Single edits and combinations in a nanobody designed against a KEOPS complex subunit

The target was a KEOPS complex subunit from unclassified Candidatus Bathyarchaeota, possibly a single domain of that protein.

Target sequence: MRVETRISLVYGEEKEAEAILKSISPDNIDLPKGLMIRTFTEKRKLIAHITYDEDNILTLRSTIDDLLSCISVAEKTLASLRRKSGNTTN

Starting nanobody, numbered sequentially along the chain: EVQLVESGGGLVQPGGSLRLSCAASGGTSSTHIRGWFRQAPGKEREFVAAISWLFGKTAYADSVKGRFTISADNSKNTAYLQMNSLKPEDTAVYYCAKPKSYDDYDWGQGTLVTVSS

In silico complex, binder last:
């Protein structure tokens, strides 16, 4: 079975979308068999295309959840950096 | 239902080191990510570090970058946070987190880290 999925997140600025992309882009990923992920930006959008060409739909669901979780973490990391110069953490 | 158990907290002098562990058991969560957050008295819970096995990524809050290292042992379902060069500002309850989806987490009960002379 072949499944294709497109995830799109919109940010306030192009720089935000690009920063999130850099934080989540796979270096050398060991993806499950049949799974392909392509991430890129278009203006203020972060776009992920996921294709899965095997029989275990739970693998696809797990991958989507992991990707969304990584994006959430990247957003928290970016928020931490933006407060760096004016923040006291005591 | 996933259970997360933190360990390794304690009292340490400034400049010292601690290694926190987070063991996961039970449940059916399929995500391949572990995170650490912390909450100091009177402050909001803040992100510390995260590791993703699927994407081969680690992330750190700027305040701990270069001092803290997150790692994992998948065979033991355990994540570790090595904390070096500890400062009084690192004093907090440290929580292990296992993401289920976007901004939706299972949380441990926390382990107290106190950095004091």
């Amino acid at each position: 079975m072949r499944v294709e999925t497109r995830i799109s997140l919109v940010y306030g600025e192009e720089k935000e979308a690009e920063a999130i992309l850099k934080s989540i882009s796979p270096d050398n990923i060991d993806l499950p068999k049949g799974l392909m992920i392509r991430t890129f930006t278009e203006k203020r959008k972060l776009i992920a295309h996921i294709t899965y060409d095997e029989d275990n739909i739970l693998t696809l669901r797990s991958t989507i959840d992991d990707l969304l979780s990584c994006i959430s973490v990247a957003e928290k990391t970016l928020a931490s950096l933006r407060r760096k110069s004016g923040n006291t953490t005591n | 239902e996933v259970q997360l158990v933190e360990s390794g907290g304690g009292l340490v002098q400034p400049g010292g080191s601690l290694r926190l562990s987070c063991a996961a058991s039970g449940g059916t969560s399929s995500t391949h990510i572990r995170g650490w957050f912390r909450q100091a008295p009177g402050k909001e819970r803040e992100f510390v570090a995260a590791i993703s096995w699927l994407f081969g990524k680690t992330a750190y809050a700027d305040s701990v970058k270069g001092r803290f290292t997150i790692s994992a042992d998948n065979s033991k379902n355990t994540a570790y946070l090595q904390m070096n060069s500890l400062k009084p500002e690192d004093t907090a309850v440290y929580y292990c987190a296992k993401p289920k989806s976007y901004d939706d987490y299972d949380w441990g009960q926390g382990t107290l880290v106190t950095v004091s002379s």

All structures and binding effects described here were predicted by computation, and none was measured in a laboratory.

The first variant carried S52N in the binder's CDR2, where the serine only grazed target C70. Predicted affinity fell relative to the starting design, which remained the running best. The variant could not be placed reliably on the target, so its contacts offered no explanation. The larger amide may have fitted poorly among the neighbors it had in this design.

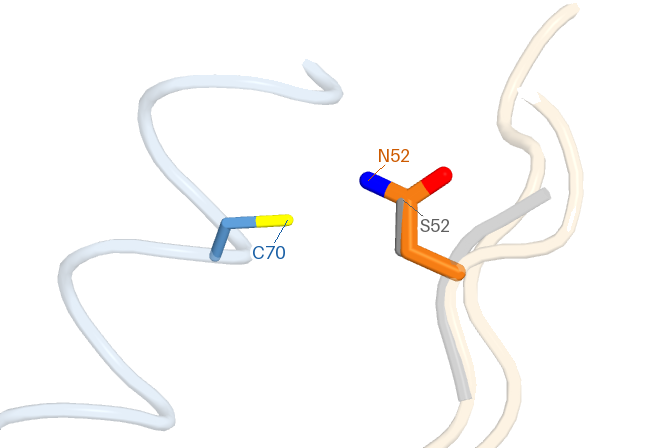
S52N near target C70, with the variant laid onto the earlier design's pose, the old side chain in gray, the new one in orange and the target in blue. Each close-up shows one of several predicted models, with close polar atoms joined by dashes; the description keeps to bonds found in a majority of the models.

S101L changed a CDR3 serine whose backbone hydrogen-bonded to target S69. The edit was computed to be unfavorable and was dropped. No dependable pose emerged, but a bulky, branched leucine may have been hard to accommodate where the binder's main chain approached the target helix so closely.

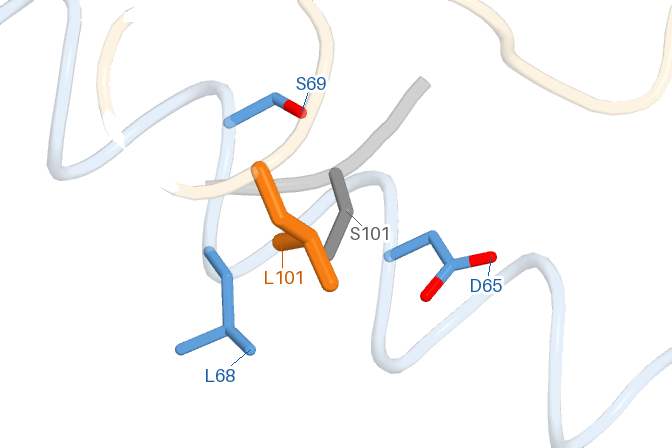
S101L with target D65, L68 and S69.

I33A/L54G/F55M altered three hydrophobic binder residues. I33 in CDR1 had packed against target D66, S69 and C70. In CDR2, L54 had touched target L31 and D66, and F55 had rested against target I37, D66, L67 and C70. The variant underperformed the starting design in silico. Its binding mode was uncertain. Trimming two side chains and replacing an aromatic ring probably cost packing around the helix, although the edits could not be judged separately.

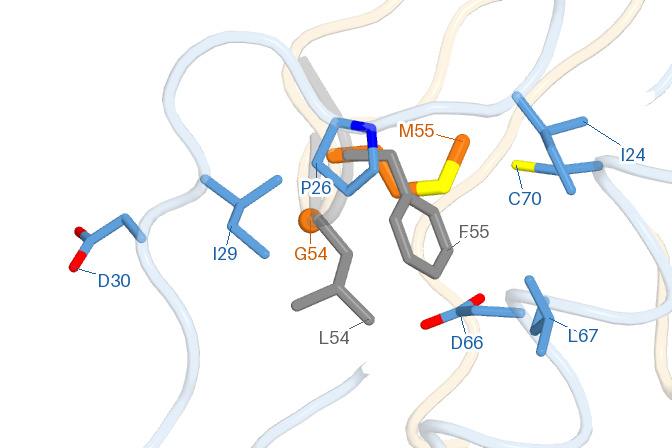
F55M and L54G, laid onto the earlier design's pose, with target residues including P26, I29, D66, L67 and C70.

H32Q replaced a CDR1 histidine that packed against target D66 and hydrogen-bonded to it through both backbone and side chain. The result was a predicted loss, and H32 was retained. The model did not settle on a pose. Glutamine can also donate hydrogen bonds, so the shape and rigidity of the histidine ring may have mattered as well as its polarity.

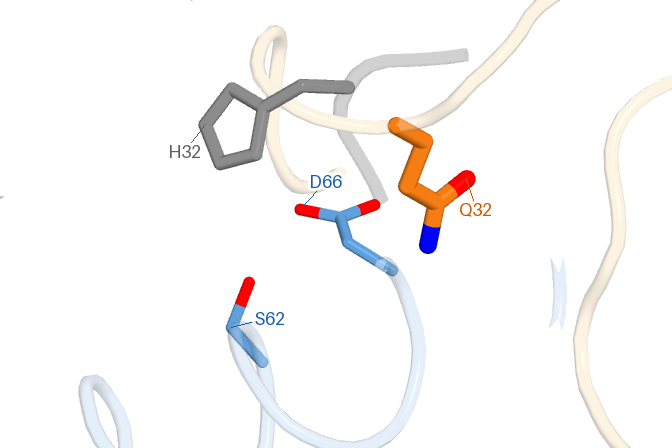
H32Q, laid onto the earlier design's pose, with target S62 and D66.

H32N/K57H/D103V touched all three CDRs. Binder H32 had engaged target D66, binder K57 had lain against target S25 and hydrogen-bonded to its backbone, and binder D103 had formed a salt bridge with target K76. The combination was expected to hurt binding and was set aside. No trustworthy complex was obtained. Valine cannot form a salt bridge and histidine lacks the reach of lysine, but any of the edits could have been responsible.

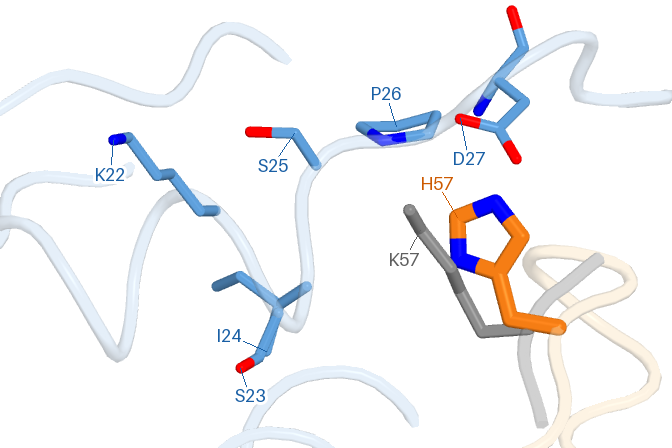
K57H, laid onto the earlier design's pose, with target residues K22 through D27.

S101G returned to the CDR3 serine whose backbone bonded to target S69. Predicted affinity rose, and this variant became the running best. The glycine kept the same backbone hydrogen bond, which therefore needed no side chain. Together with the leucine result, this suggested that the position benefited from minimal bulk or from the wider range of backbone angles open to glycine.

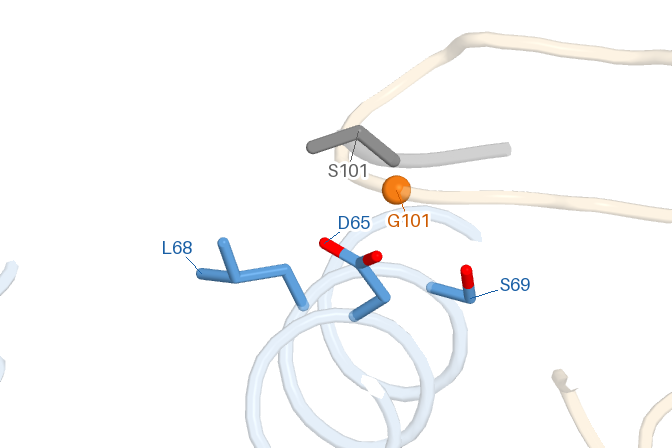
S101G with target D65, L68 and S69.

S52N was then tested in the design containing G101, where binder S52 again had only marginal contact with target C70. It underperformed the running best in silico and was not kept. The asparagine did pack against target C70, so the added contact did not account for the loss. In these surroundings, the amide may have been partly buried without a good hydrogen-bonding partner.

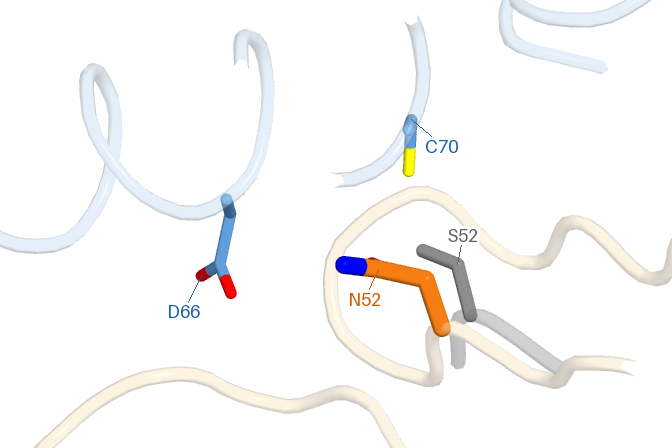
S52N with target D66 and C70.

G56R placed a long, basic side chain at a CDR2 position that had just brushed target D27 and N28. The edit was computed to be favorable and was carried forward. Binder R56 formed a salt bridge with target D30, while binder K57 lost one with target D27. Positive charge plausibly suited this acidic target loop, although the exchange of one ion pair for another did not by itself explain the gain.

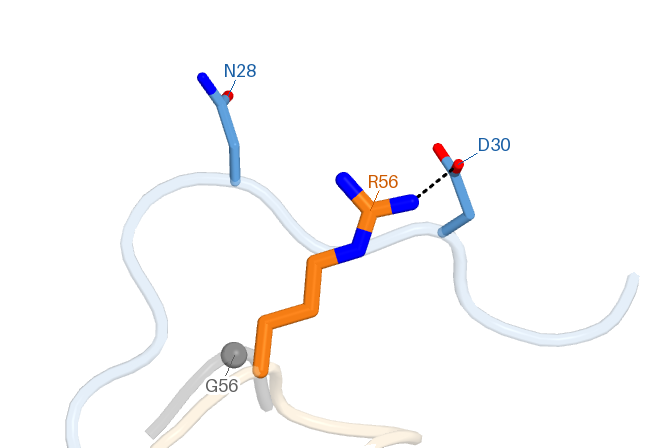
G56R with target N28 and D30.

Y102F removed the hydroxyl from a CDR3 tyrosine that packed against target S72 and E75 and hydrogen-bonded to E75. Predicted affinity fell sharply, and the tyrosine stayed. The variant had no well-defined pose. Because phenylalanine preserves the ring, the likeliest cause was loss of the hydrogen bond to the target glutamate.

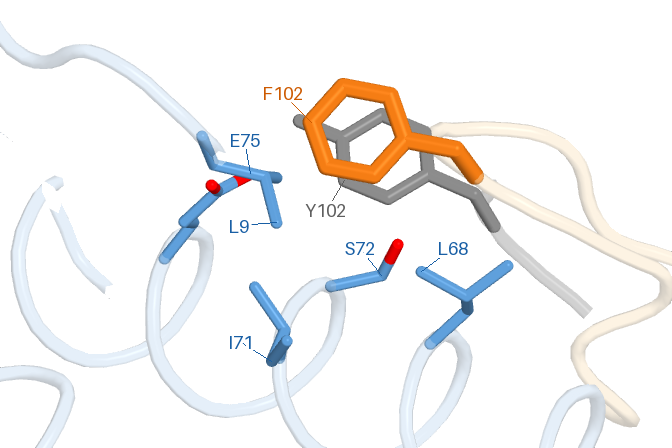
Y102F with target L9, L68, I71, S72 and E75.

I33T put a smaller, polar residue in place of the CDR1 isoleucine that packed against target S69 and C70. A large predicted loss followed, leaving the running best unchanged. The threonine hydrogen-bonded to target D66, and binder L54 and P99 gained packing against target T63 and S69, respectively. However, binder S30 lost its backbone bond to target S62, and binder T31 came away from target D65 and D66. With nothing added to replace the isoleucine's nonpolar bulk, CDR1 appeared to sit less well on the helix.

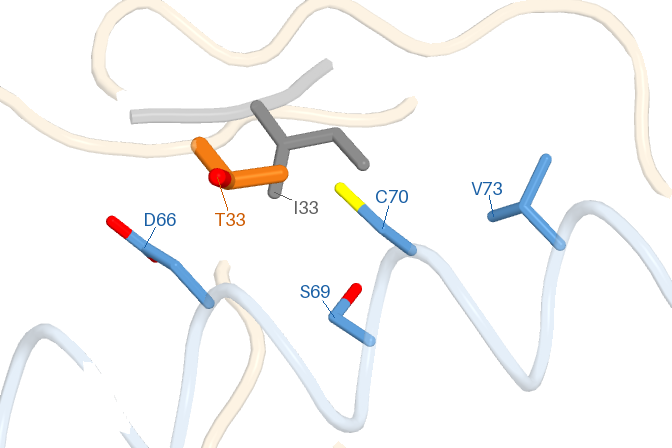
I33T with target D66, S69, C70 and V73.

S52N/L54F/P99Y enlarged three binder side chains. In CDR2, S52 had scarcely reached target C70 and L54 had packed against target P32 and D66, while P99 in CDR3 had only skimmed target S69. The variant was computed to be strongly unfavorable and was discarded. Its placement on the target was unresolved. Adding this much volume while I33 was still present may have crowded the interface, but no single edit could be blamed.

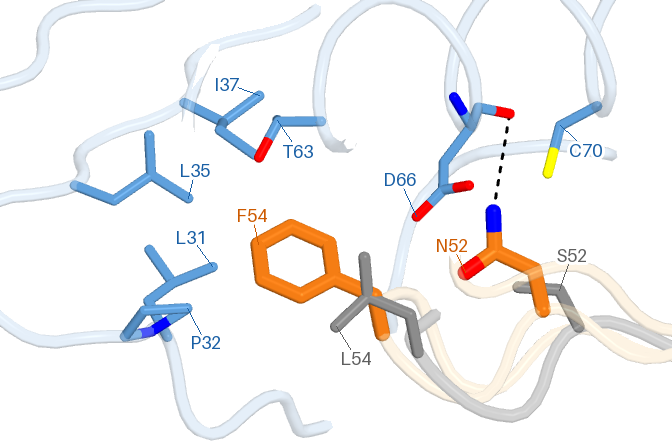
L54F and S52N with target residues including L31, P32, T63, D66 and C70.

I33T/S52N/P99Y combined edits at the binder isoleucine that packed against target S69 and C70, the serine at the edge of target C70, and the proline at the edge of target S69. This variant outperformed the running best in silico, and all three edits were carried forward. Binder T33 packed against and hydrogen-bonded to target S69, N52 hydrogen-bonded to target D66 and packed against C70, and Y99 covered target S69 and V73. CDR3 also rearranged its contacts. Binder Y102 gained packing on target L68 and a backbone bond to S72, whereas binder G101 and D103 lost their backbone bonds to target S69 and S72, and binder Y105 left target K76.

I33T and S52N had each been predicted to hurt alone, so their effects evidently depended on context. One reading was that the smaller residue at binder position 33 made room for the asparagine and tyrosine, while the tyrosine restored nonpolar coverage of the helix.

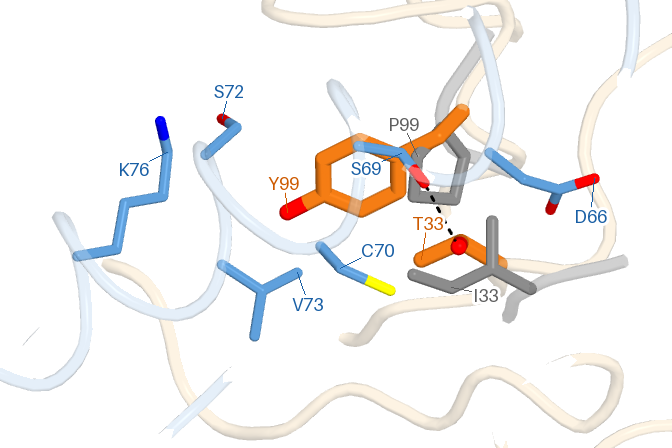
I33T and P99Y with target D66, S69, C70, S72, V73 and K76.

G101P changed the CDR3 glycine, which by then lay only loosely against target D65, L68 and S69. The edit produced a large predicted loss and was not retained. Proline packed against target D65, but in the binder's framework F37 and F47 lost contact with target K76, and D62 lost its backbone bond to target S80. Proline restricts the main chain and lacks an amide hydrogen, so it may have reshaped CDR3 and tilted the whole nanobody.

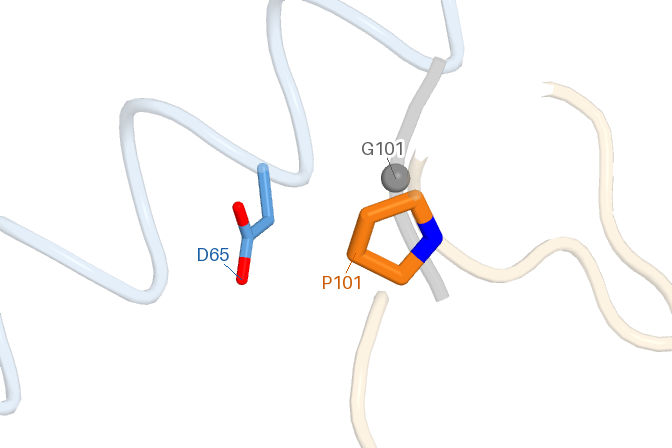
G101P with target D65.

A50V added two methyl groups to a CDR2 alanine that packed against target V73. Predicted affinity dropped steeply, and A50 was kept. No reliable pose was found. The alanine probably already filled the available space, leaving a branched side chain to push against the target valine or neighboring binder residues.

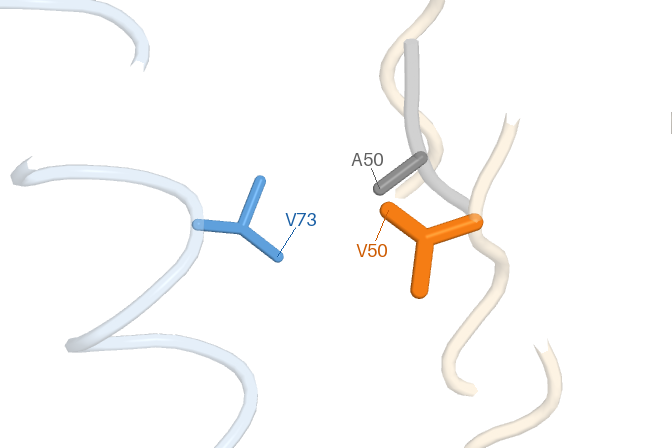
A50V with target V73.

L54R introduced a positive charge at the CDR2 leucine that packed against target D66. Predicted affinity was essentially unchanged, so the running best kept its leucine. The arginine formed a salt bridge with target D66, hydrogen-bonded to target S62 and T63, and packed against T63. Binder D103 also gained a hydrogen bond to target S72. The cost of desolvating and ordering a flexible, charged side chain may have cancelled the benefit of these contacts.

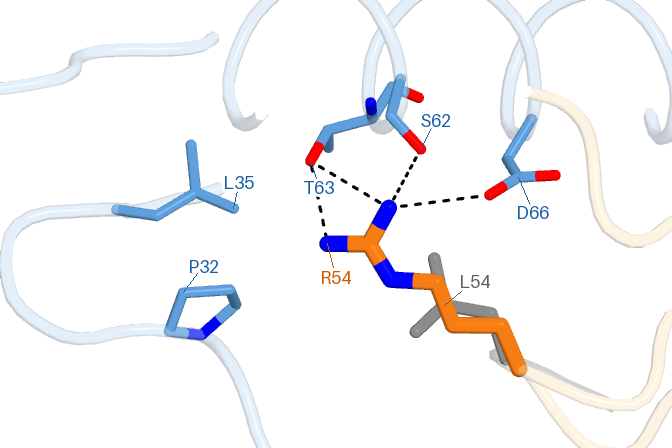
L54R with target P32, L35, S62, T63 and D66.

T33S removed a methyl group from the CDR1 threonine that packed against and hydrogen-bonded to target S69. The edit was computed to be about neutral and was not adopted. Serine made only faint contact with target D66 and S69. This suggested that, with N52 and Y99 in place, the small size of binder residue 33 mattered more than its own bond to the target.

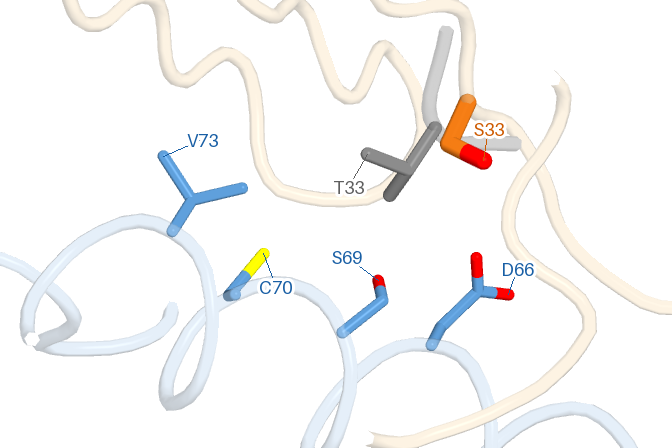
T33S with target D66, S69, C70 and V73.

T33N placed an amide at the same binder position, again replacing the threonine bonded to target S69. This edit was expected to hurt binding, and T33 remained. Like serine, asparagine hardly engaged target D66 and S69, but here binder Y102 also lost its backbone bond to target S72. The longer polar side chain may have disturbed the adjacent CDR3 without finding a partner of its own.

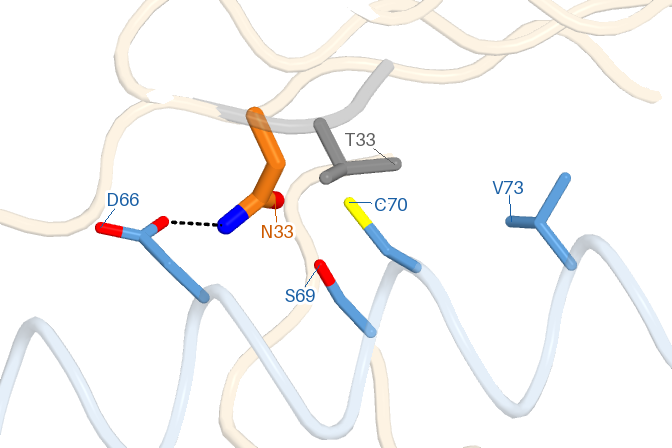
T33N with target D66, S69, C70 and V73.

T31L/L54Y/Y102V made an edit in each CDR. Binder T31 had packed against target D65 and D66, and binder L54 against D66. Binder Y102 had lain along target L68, S72 and E75, with a backbone hydrogen bond to S72 and a side-chain one to E75. The variant underperformed the running best by a wide margin in silico and was dropped. Its pose could not be established. Losing Y102 was a plausible cause given the Y102F result, although the other edits were not isolated.

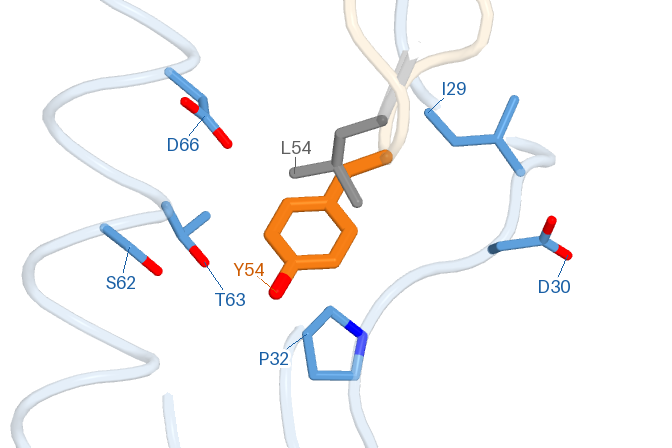
L54Y with target I29, D30, P32, S62, T63 and D66.

R34M/L54Y/T58I paired an edit at binder L54, which packed against target D66, with edits at R34 in CDR1 and T58 in CDR2, neither of which touched the target consistently. The outcome was a predicted gain, and the variant became the running best. Binder Y54 packed against target P32 and D66 and hydrogen-bonded to T63, while M34 and I58 still had no persistent target contact. Tyrosine may have suited this site by offering a ring to the proline and a hydroxyl to the threonine. The other edits could have acted through the nanobody's own structure, so the gain could not be assigned to L54Y alone.

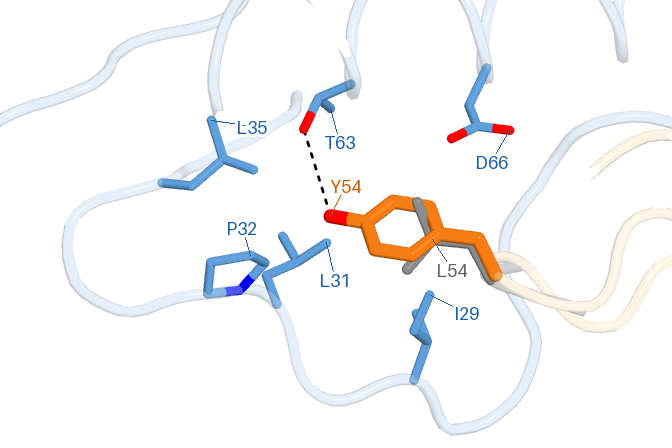
L54Y with target I29, L31, P32, L35, T63 and D66.

This variant was the best overall. It differed from the starting nanobody by I33T/R34M/S52N/L54Y/G56R/T58I/P99Y/S101G, and it had a far higher predicted affinity and a confidently modelled interface.

Final sequence: EVQLVESGGGLVQPGGSLRLSCAASGGTSSTHTMGWFRQAPGKEREFVAAINWYFRKIAYADSVKGRFTISADNSKNTAYLQMNSLKPEDTAVYYCAKYKGYDDYDWGQGTLVTVSS

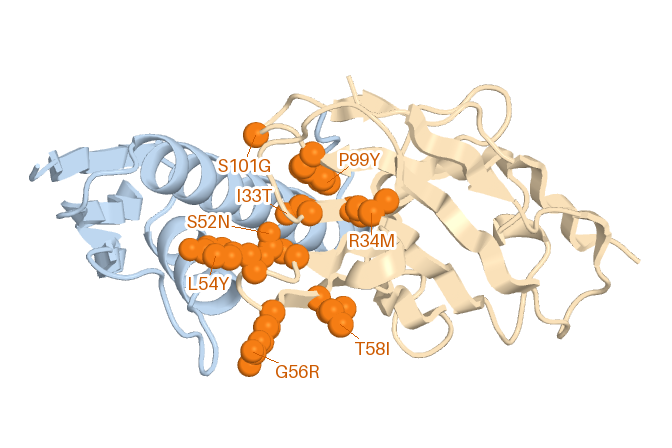
The whole final complex, with the target in pale blue, the binder in pale orange and the side chains that differ from the start as orange spheres.

Taken together, the predictions favored a binder that followed the target helix from S62 to R83 and reached onto the neighboring loop. Target D66 was the polar center, accepting hydrogen bonds from binder H32 and N52, with binder S30 and T31 settled nearby against target S62 and D65. Farther along, the predictions favored tyrosine at binder position 102, with its hydroxyl directed at target E75, and alanine at position 50 against target V73. Framework residues extended the modelled interface, with binder F37 and F47 against target K76, binder D62 against target S80 and L81, and binder E46 paired with target R83.

On the loop side, the preferred design kept binder F55 in a largely hydrophobic patch of target P26, I29, I37, L67 and C70, and placed Y54 between target P32 and T63, although neither residue was tested alone. Long, basic side chains appeared to suit the acidic loop and its exposed backbone. In the final model, binder R56 bonded to the backbone of target N28 rather than to D30, and binder K57 bonded to the backbone of target S23 and S25 and again paired with D27.

The predictions favored glycine at binder position 101, and a small residue, threonine or serine, at position 33 only when accompanied by N52 and Y99. They disfavored leucine or proline at 101, valine at 50, glutamine at 32, asparagine at 33, removal of the Y102 hydroxyl, and either I33T or S52N alone. Additional polar contacts, as with R54, did not in themselves raise predicted affinity, which seemed to depend more on how neighboring side chains fitted together against the helix.